The target is the flagellar protein FliT from Pseudidiomarina.

Target sequence: MSYQALLEHSNKMLDSVRNGDWDTLIETEVEYVREVERLSYAESGVELSDEQKLQKMTLLHTIMDQDREIRERLIERRAKLEETLLSMQKKQQLEHSYRN

Starting minibinder: SEEEFIEFIRGRRERLKILLEILKIEVEIGELVARRKAENGDDEKAEEIEEILRKDRKHVGRIKALLEKFEEFELEEFEEETNEGRD

Computed backbone of the complex, before any changes:
């Protein structure tokens, strides 16, 4: 079942955000979306056994819990970057005003 | 269930939106830093940053394309919730 591959990618993304490895996170996210699309297509024509359905739901719940922490850390990073950008833009604007 | 999978897919799209915002901000910051390094004669550092920017701009394009596909692929009910996000 390809849901285990999704969990592996999600584990990698969680580790990446915990370590501040943003390059790895982005590269993994692009691959992850491709795998999600593949699974969505494959499932449209397949019936799952009760055991497979339970495994699927367990893995999805785990991934969605990990998604919550990943999202929280991304929101924090976005806020930090926005603050940095605004500070740099204000400094540049002030420098131009004095020199011109 | 189908509802849980749809919720999972929606979470993917929301994360892509946040990543896109992060990447765009990183590109703006990098452009400012690279320009300043070049102005100060630190051409080696400026070029290092420009290489990172090229990669980031590629990722911006890829994530934008993925988000556009999500909007075209969304279920009708899912589209209503997307607009509700005050995004």

Every structure and binding effect described here was predicted by computation, and none was measured.

The first step changed the binder's I22, which lay against target L74 and R78, and its E26, which formed a salt bridge with R77 and touched L81. I22T with E26I made no appreciable difference to predicted binding, so the starting design remained the parent. Both new side chains reached target W22, perhaps offsetting the lost contacts with L74 and R77.

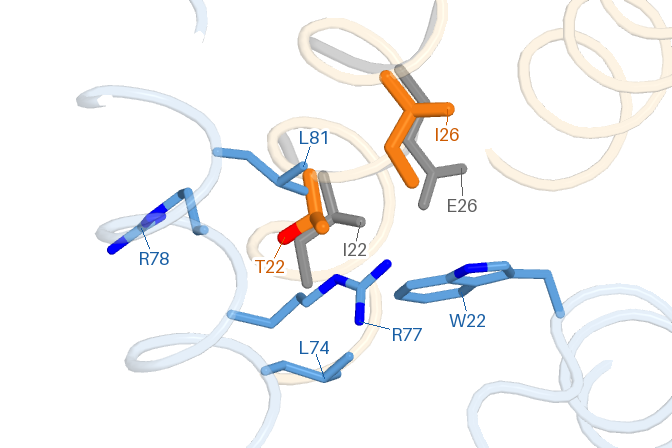
I22T and E26I beside target W22, L74, R77, R78 and L81, with old side chains gray, new ones orange and target residues blue. Throughout, dashed lines are the polar contacts of just the one model drawn; the discussion ignores those that don't recur across predictions.

Next came L19I and H59K. Binder L19 had touched target E29 and L74, and H59 had rested on target I26. Predicted binding held level. Isoleucine preserved the leucine's contacts, while K59 took over a salt bridge to target D23 from binder K55, apparently an even exchange.

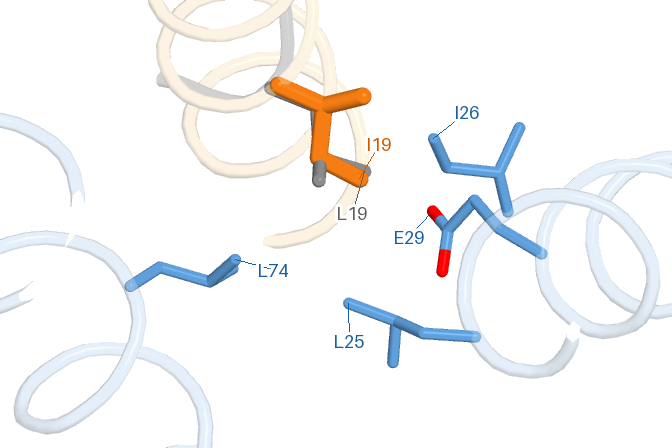
L19I with target L25, I26, E29 and L74.

Step three combined F5D, R10Q, R12H and L19G. Binder F5 had touched target S40, R10 had no stable partner, R12 met Y32 and D67, and L19 met E29 and L74. The result was a predicted loss. D5 paired with target K56 and H12 hydrogen-bonded to Y32, but G19 had no lasting contact. Glycine removes packing and destabilizes helices, making it a plausible but unproven cause.

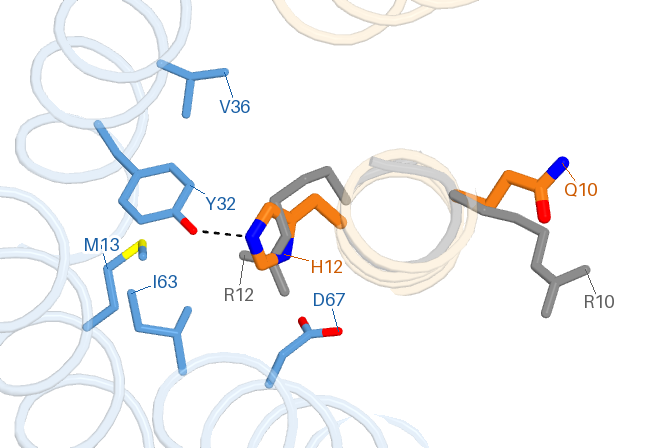
R12H and R10Q, with target M13, Y32, V36, I63 and D67.

R12D and E21A replaced the binder's salt-bridge partners for target D67 and R78, respectively. This design was predicted to bind far worse. The binder shifted, bringing D12 to target R77 and L81. Placing an acid near D67 while removing the partner of R78 may have undermined the original alignment.

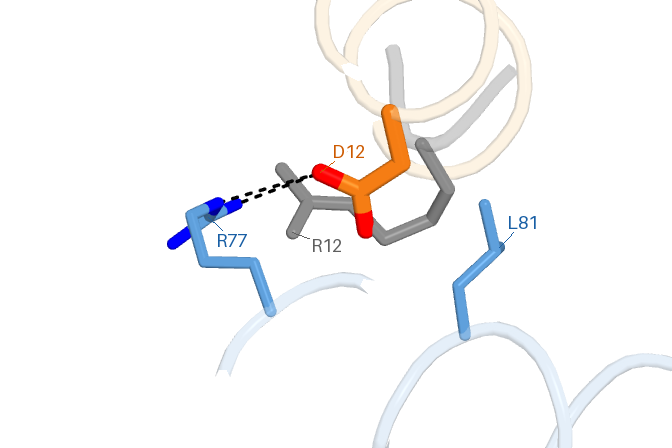
R12D with target R77 and L81, the old binder superimposed on the new pose.

F8D and L23Q followed. Binder F8 had nestled among target L6, Y32, V36, L60, I63 and M64, and L23 had touched target I26. Predicted binding was essentially unchanged. Q23 still met I26, but D8 only grazed Y32 and I63. The contacts do not explain why losing so much hydrophobic packing was tolerated.

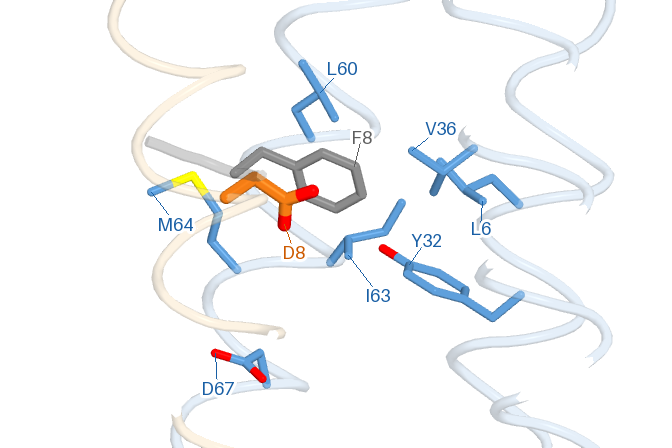
F8D among target L6, Y32, V36, L60, I63, M64 and D67.

Step six made I9Y and R15L. Binder I9 had only brushed target V36, while R15 lay against M13, I70 and L74 and formed salt bridges with E29 and D67. The pair brought a predicted gain and became the parent. Y9 settled against V36, and L15 against D67, I70 and L74. The tyrosine's longer reach may have helped, as may leucine's fit to a partly hydrophobic patch, but neither was tested alone.

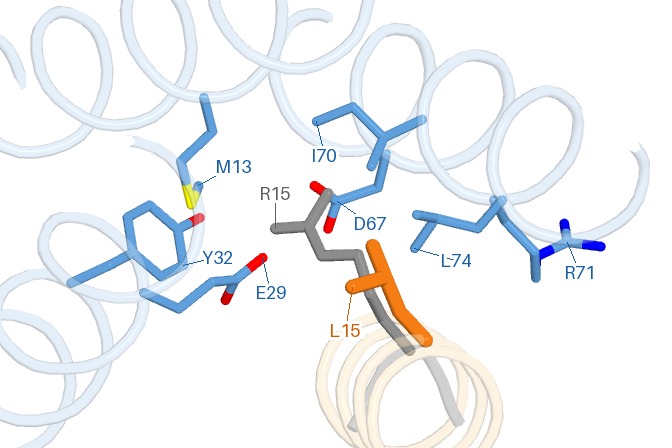
R15L with target M13, E29, Y32, D67, I70, R71 and L74.

E26Q and L32F altered the binder's contacts with target R77 and L81, and with M88, respectively. No predicted advantage emerged. Q26 kept L81 but lost the salt bridge, and F32 extended to target Q89 and Q92. Added contact with these polar side chains may have been worth little.

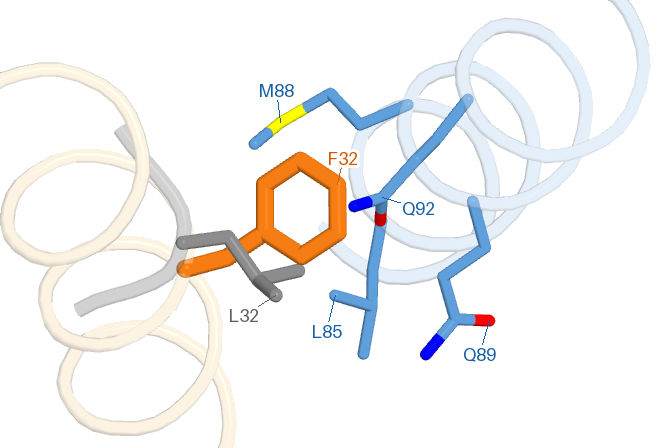
L32F with target L85, M88, Q89 and Q92.

Step eight introduced F8M, L16N, I18V and L66Y. In the parent, F8 touched target Y32, V36, L60 and M64; L16 skimmed E29; I18 met L74, I75 and R78; and L66 covered V30 and V33. The variant was predicted to bind worse. N16 hydrogen-bonded to E29 and V18 kept its partners, but M8 lost Y32 and V36, and Y66 lost V30. Thinner packing could be responsible, although the earlier tolerance of F8D cautions against blaming position 8 alone.

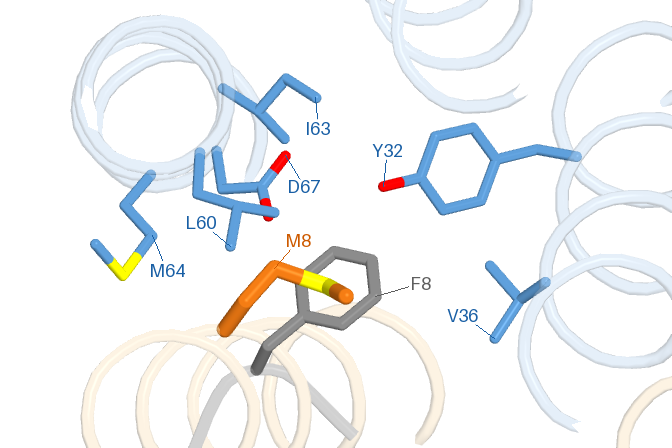
F8M with target Y32, V36, L60, I63, M64 and D67.

On the binder's second helix, L53I changed a residue with no consistent target contact, and K69R changed the partner of target E37. Predicted binding stayed where it was. I53 likewise found no partner and R69 kept the salt bridge, as expected of conservative replacements.

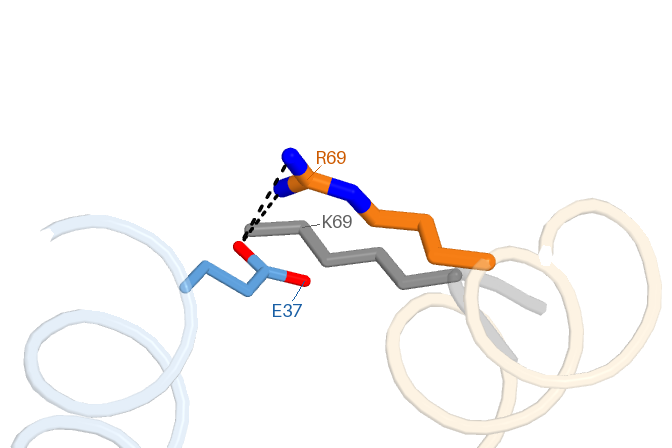
K69R beside target E37.

E21A was then paired with E28F. Binder E21 had formed a salt bridge with target R78, while E28 touched L85 and hydrogen-bonded to Q89. A predicted loss followed. A21 hardly reached R78, and F28 kept L85 without the hydrogen bond. Both losing designs containing E21A suggested a role for the acid at 21, though neither isolated it.

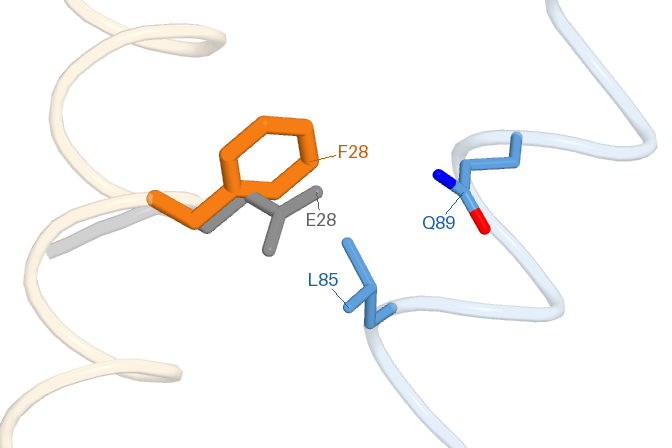
E28F with target L85 and Q89.

Step eleven made L15E and R36Q, where the binder's leucine had touched target D67, I70 and L74 and its arginine had paired with E95. The prediction was about the same as for the parent. Q36 lost its partner. E15 sat near the like charges of target E29 and D67, yet touched I70, R71 and L74. That packing may have compensated, so position 15 did not seem to demand leucine.

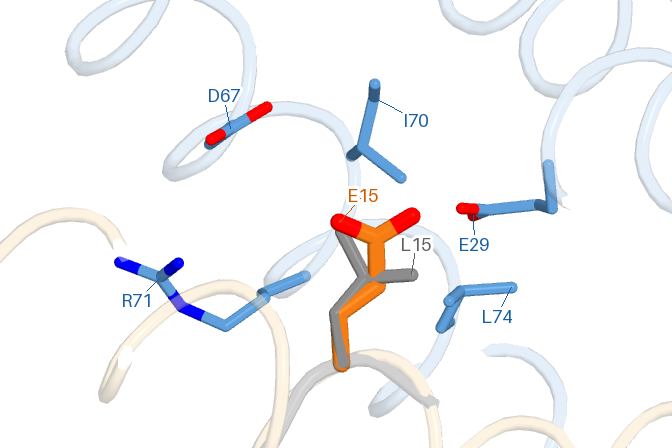
L15E with target E29, D67, I70, R71 and L74.

S1T and R12I came next. Binder S1 had grazed target M57, and R12 lay against Y32 with salt bridges to E29 and D67. There was neither a predicted gain nor a loss. T1 remained marginal, while I12 packed against target Y32 and V36. Hydrophobic contact could apparently substitute for the salt bridges here.

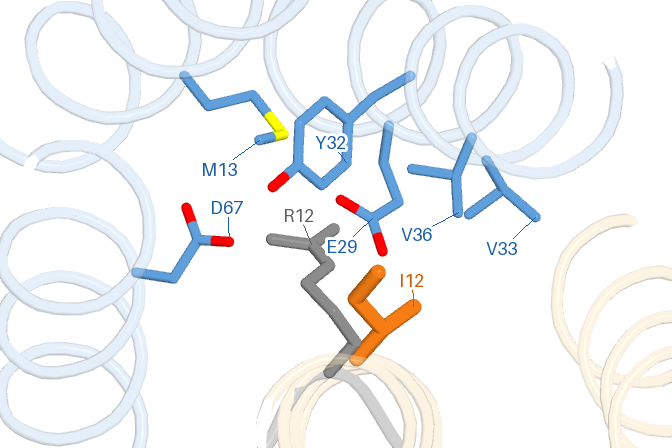
R12I with target M13, E29, Y32, V33, V36 and D67.

F8N and L16A replaced the binder's ring among target Y32, V36, L60 and M64 and its leucine at the edge of E29. Together they were predicted to bind worse. N8 kept only Y32, with a hydrogen bond, and A16 stayed peripheral. Lost packing at 8 was a candidate, but F8D had been tolerated with L16 intact, and both designs replacing L16 had lost ground. The cause remained unresolved.

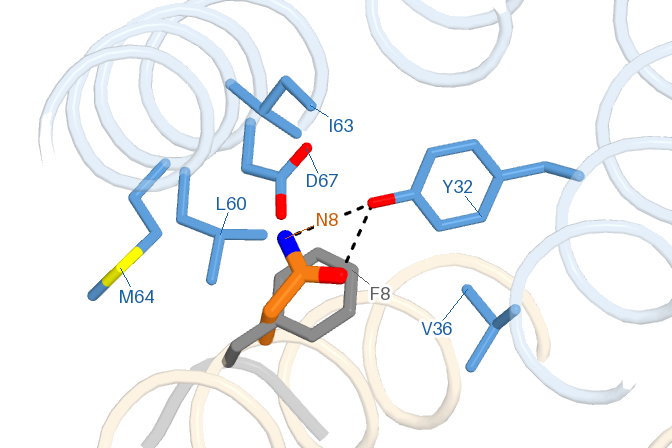
F8N with target Y32, V36, L60, I63, M64 and D67.

Step fourteen made E4N and I22Y. Binder E4 had touched target M57 and hydrogen-bonded to H61, and I22 had sat among L74, R77, R78 and L81. The predicted loss was large. N4 made only glancing contacts. Y22 reached target W22 but left L74 and R78, and binder E26 lost R77 and L81. Since the smaller threonine had been tolerated at 22, the ring may have been too bulky, though E4N could also have contributed.

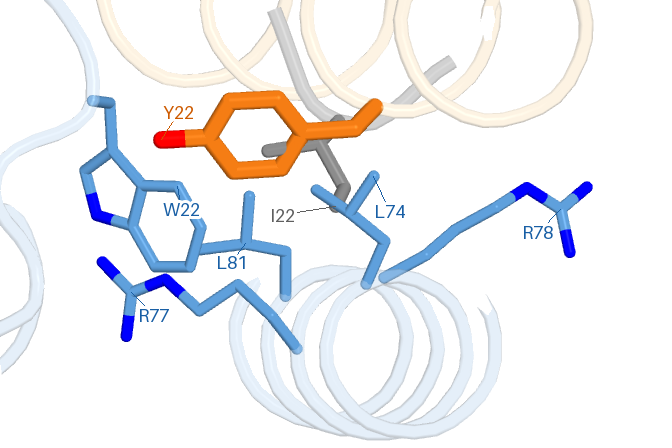
I22Y with target W22, L74, R77, R78 and L81.

I18M and E26D changed the binder's contacts with target L74, I75 and R78, and with R77 and L81, respectively. Predicted binding showed no real movement. M18 traded R78 for R71, and the shorter D26 scarcely reached its partners, again suggesting that the R77 salt bridge was dispensable.

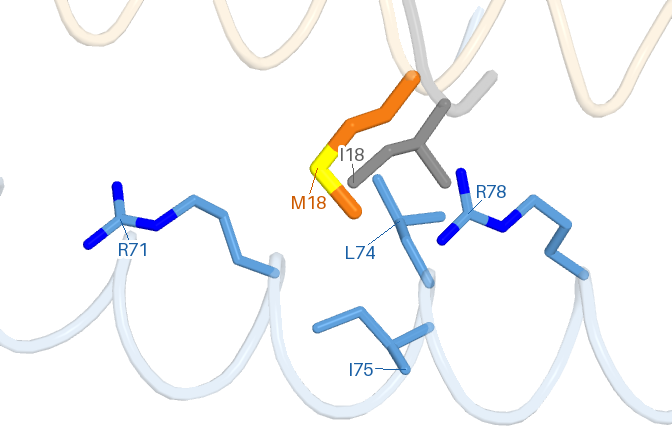
I18M with target R71, L74, I75 and R78.

Step sixteen combined E4L, E21D, L66V and F73L. Binder E4 had met target M57 and H61, E21 paired with R78, L66 covered V30 and V33, and F73 had no regular partner. This design was predicted to bind better and became the parent. L4 packed against target M57, L60 and M64, and L73 reached E37, while D21 and V66 preserved the old contacts. Leucine's match to that hydrophobic patch offered a likely explanation, but the credit belonged to the group.

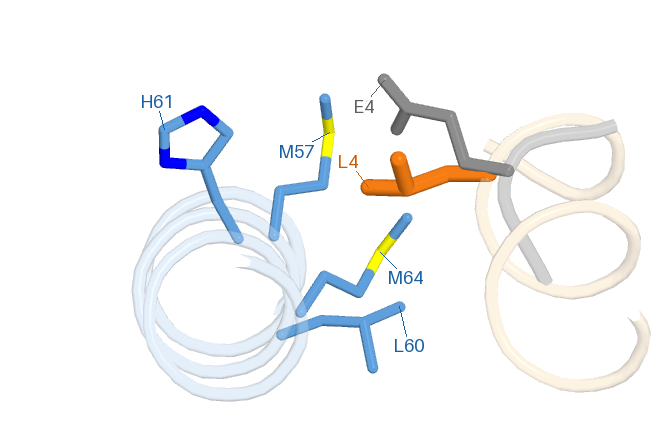
E4L with target M57, L60, H61 and M64.

L23I and E26L replaced the binder residues touching target I26, and R77 and L81, respectively. Predicted binding was comparable to the parent's, which was retained. Both new side chains reached target W22, perhaps merely balancing the lost R77 salt bridge.

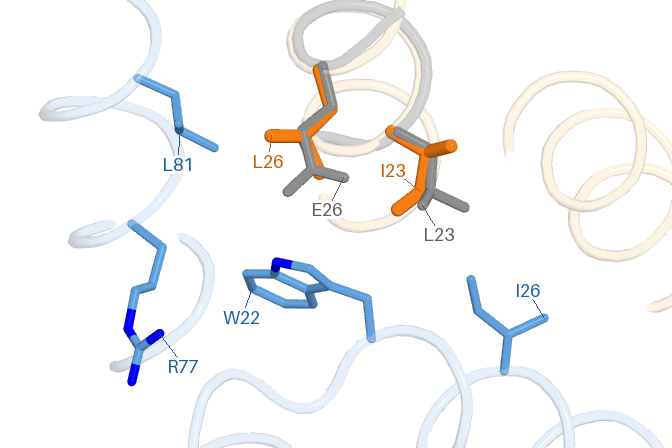
E26L and L23I with target W22, I26, R77 and L81.

The best design was therefore that of step sixteen, carrying E4L, I9Y, R15L, E21D, L66V and F73L. It was predicted to bind better than the start, with a confidently modelled interface.

Final sequence: SEELFIEFYRGRRELLKILLDILKIEVEIGELVARRKAENGDDEKAEEIEEILRKDRKHVGRIKAVLEKFEELELEEFEEETNEGRD

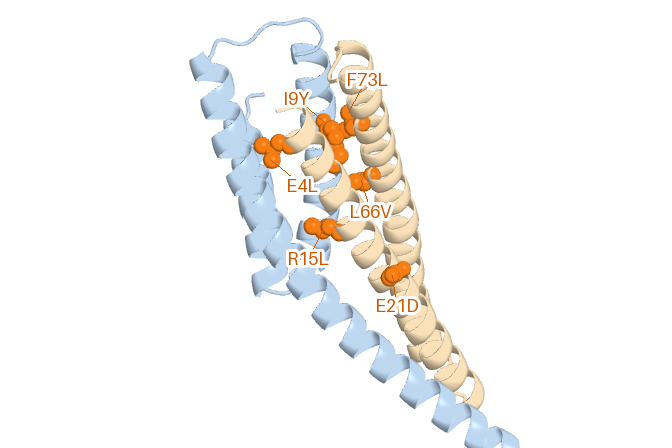
The final complex, with the target pale blue, the binder pale orange and side chains differing from the start as orange spheres.

For this target, the predictions favored a long, largely hydrophobic face on the binder's first helix. Leucine at 4 and phenylalanine at 8 covered the target's patch around L60 and M64, and tyrosine at 9 reached V36. Medium-sized aliphatic side chains at 15, 18, 19 and 22 surrounded target L74, while the untested I25 and I29 continued along L85. On the second helix, binder V66 and F70 covered target V33.

Among charged positions, the predictions favored an acid at binder 21 facing target R78. Arginine at 12 suited target E29 and D67, though isoleucine also served, and the salt bridges from binder 26 and 36 appeared optional. The changes to avoid, all inferred from combinations, were chiefly an acid at 12 and a bulky ring at 22, followed by asparagine at 4, glycine at 19, alanine at 21 and replacing F8 and L16 together.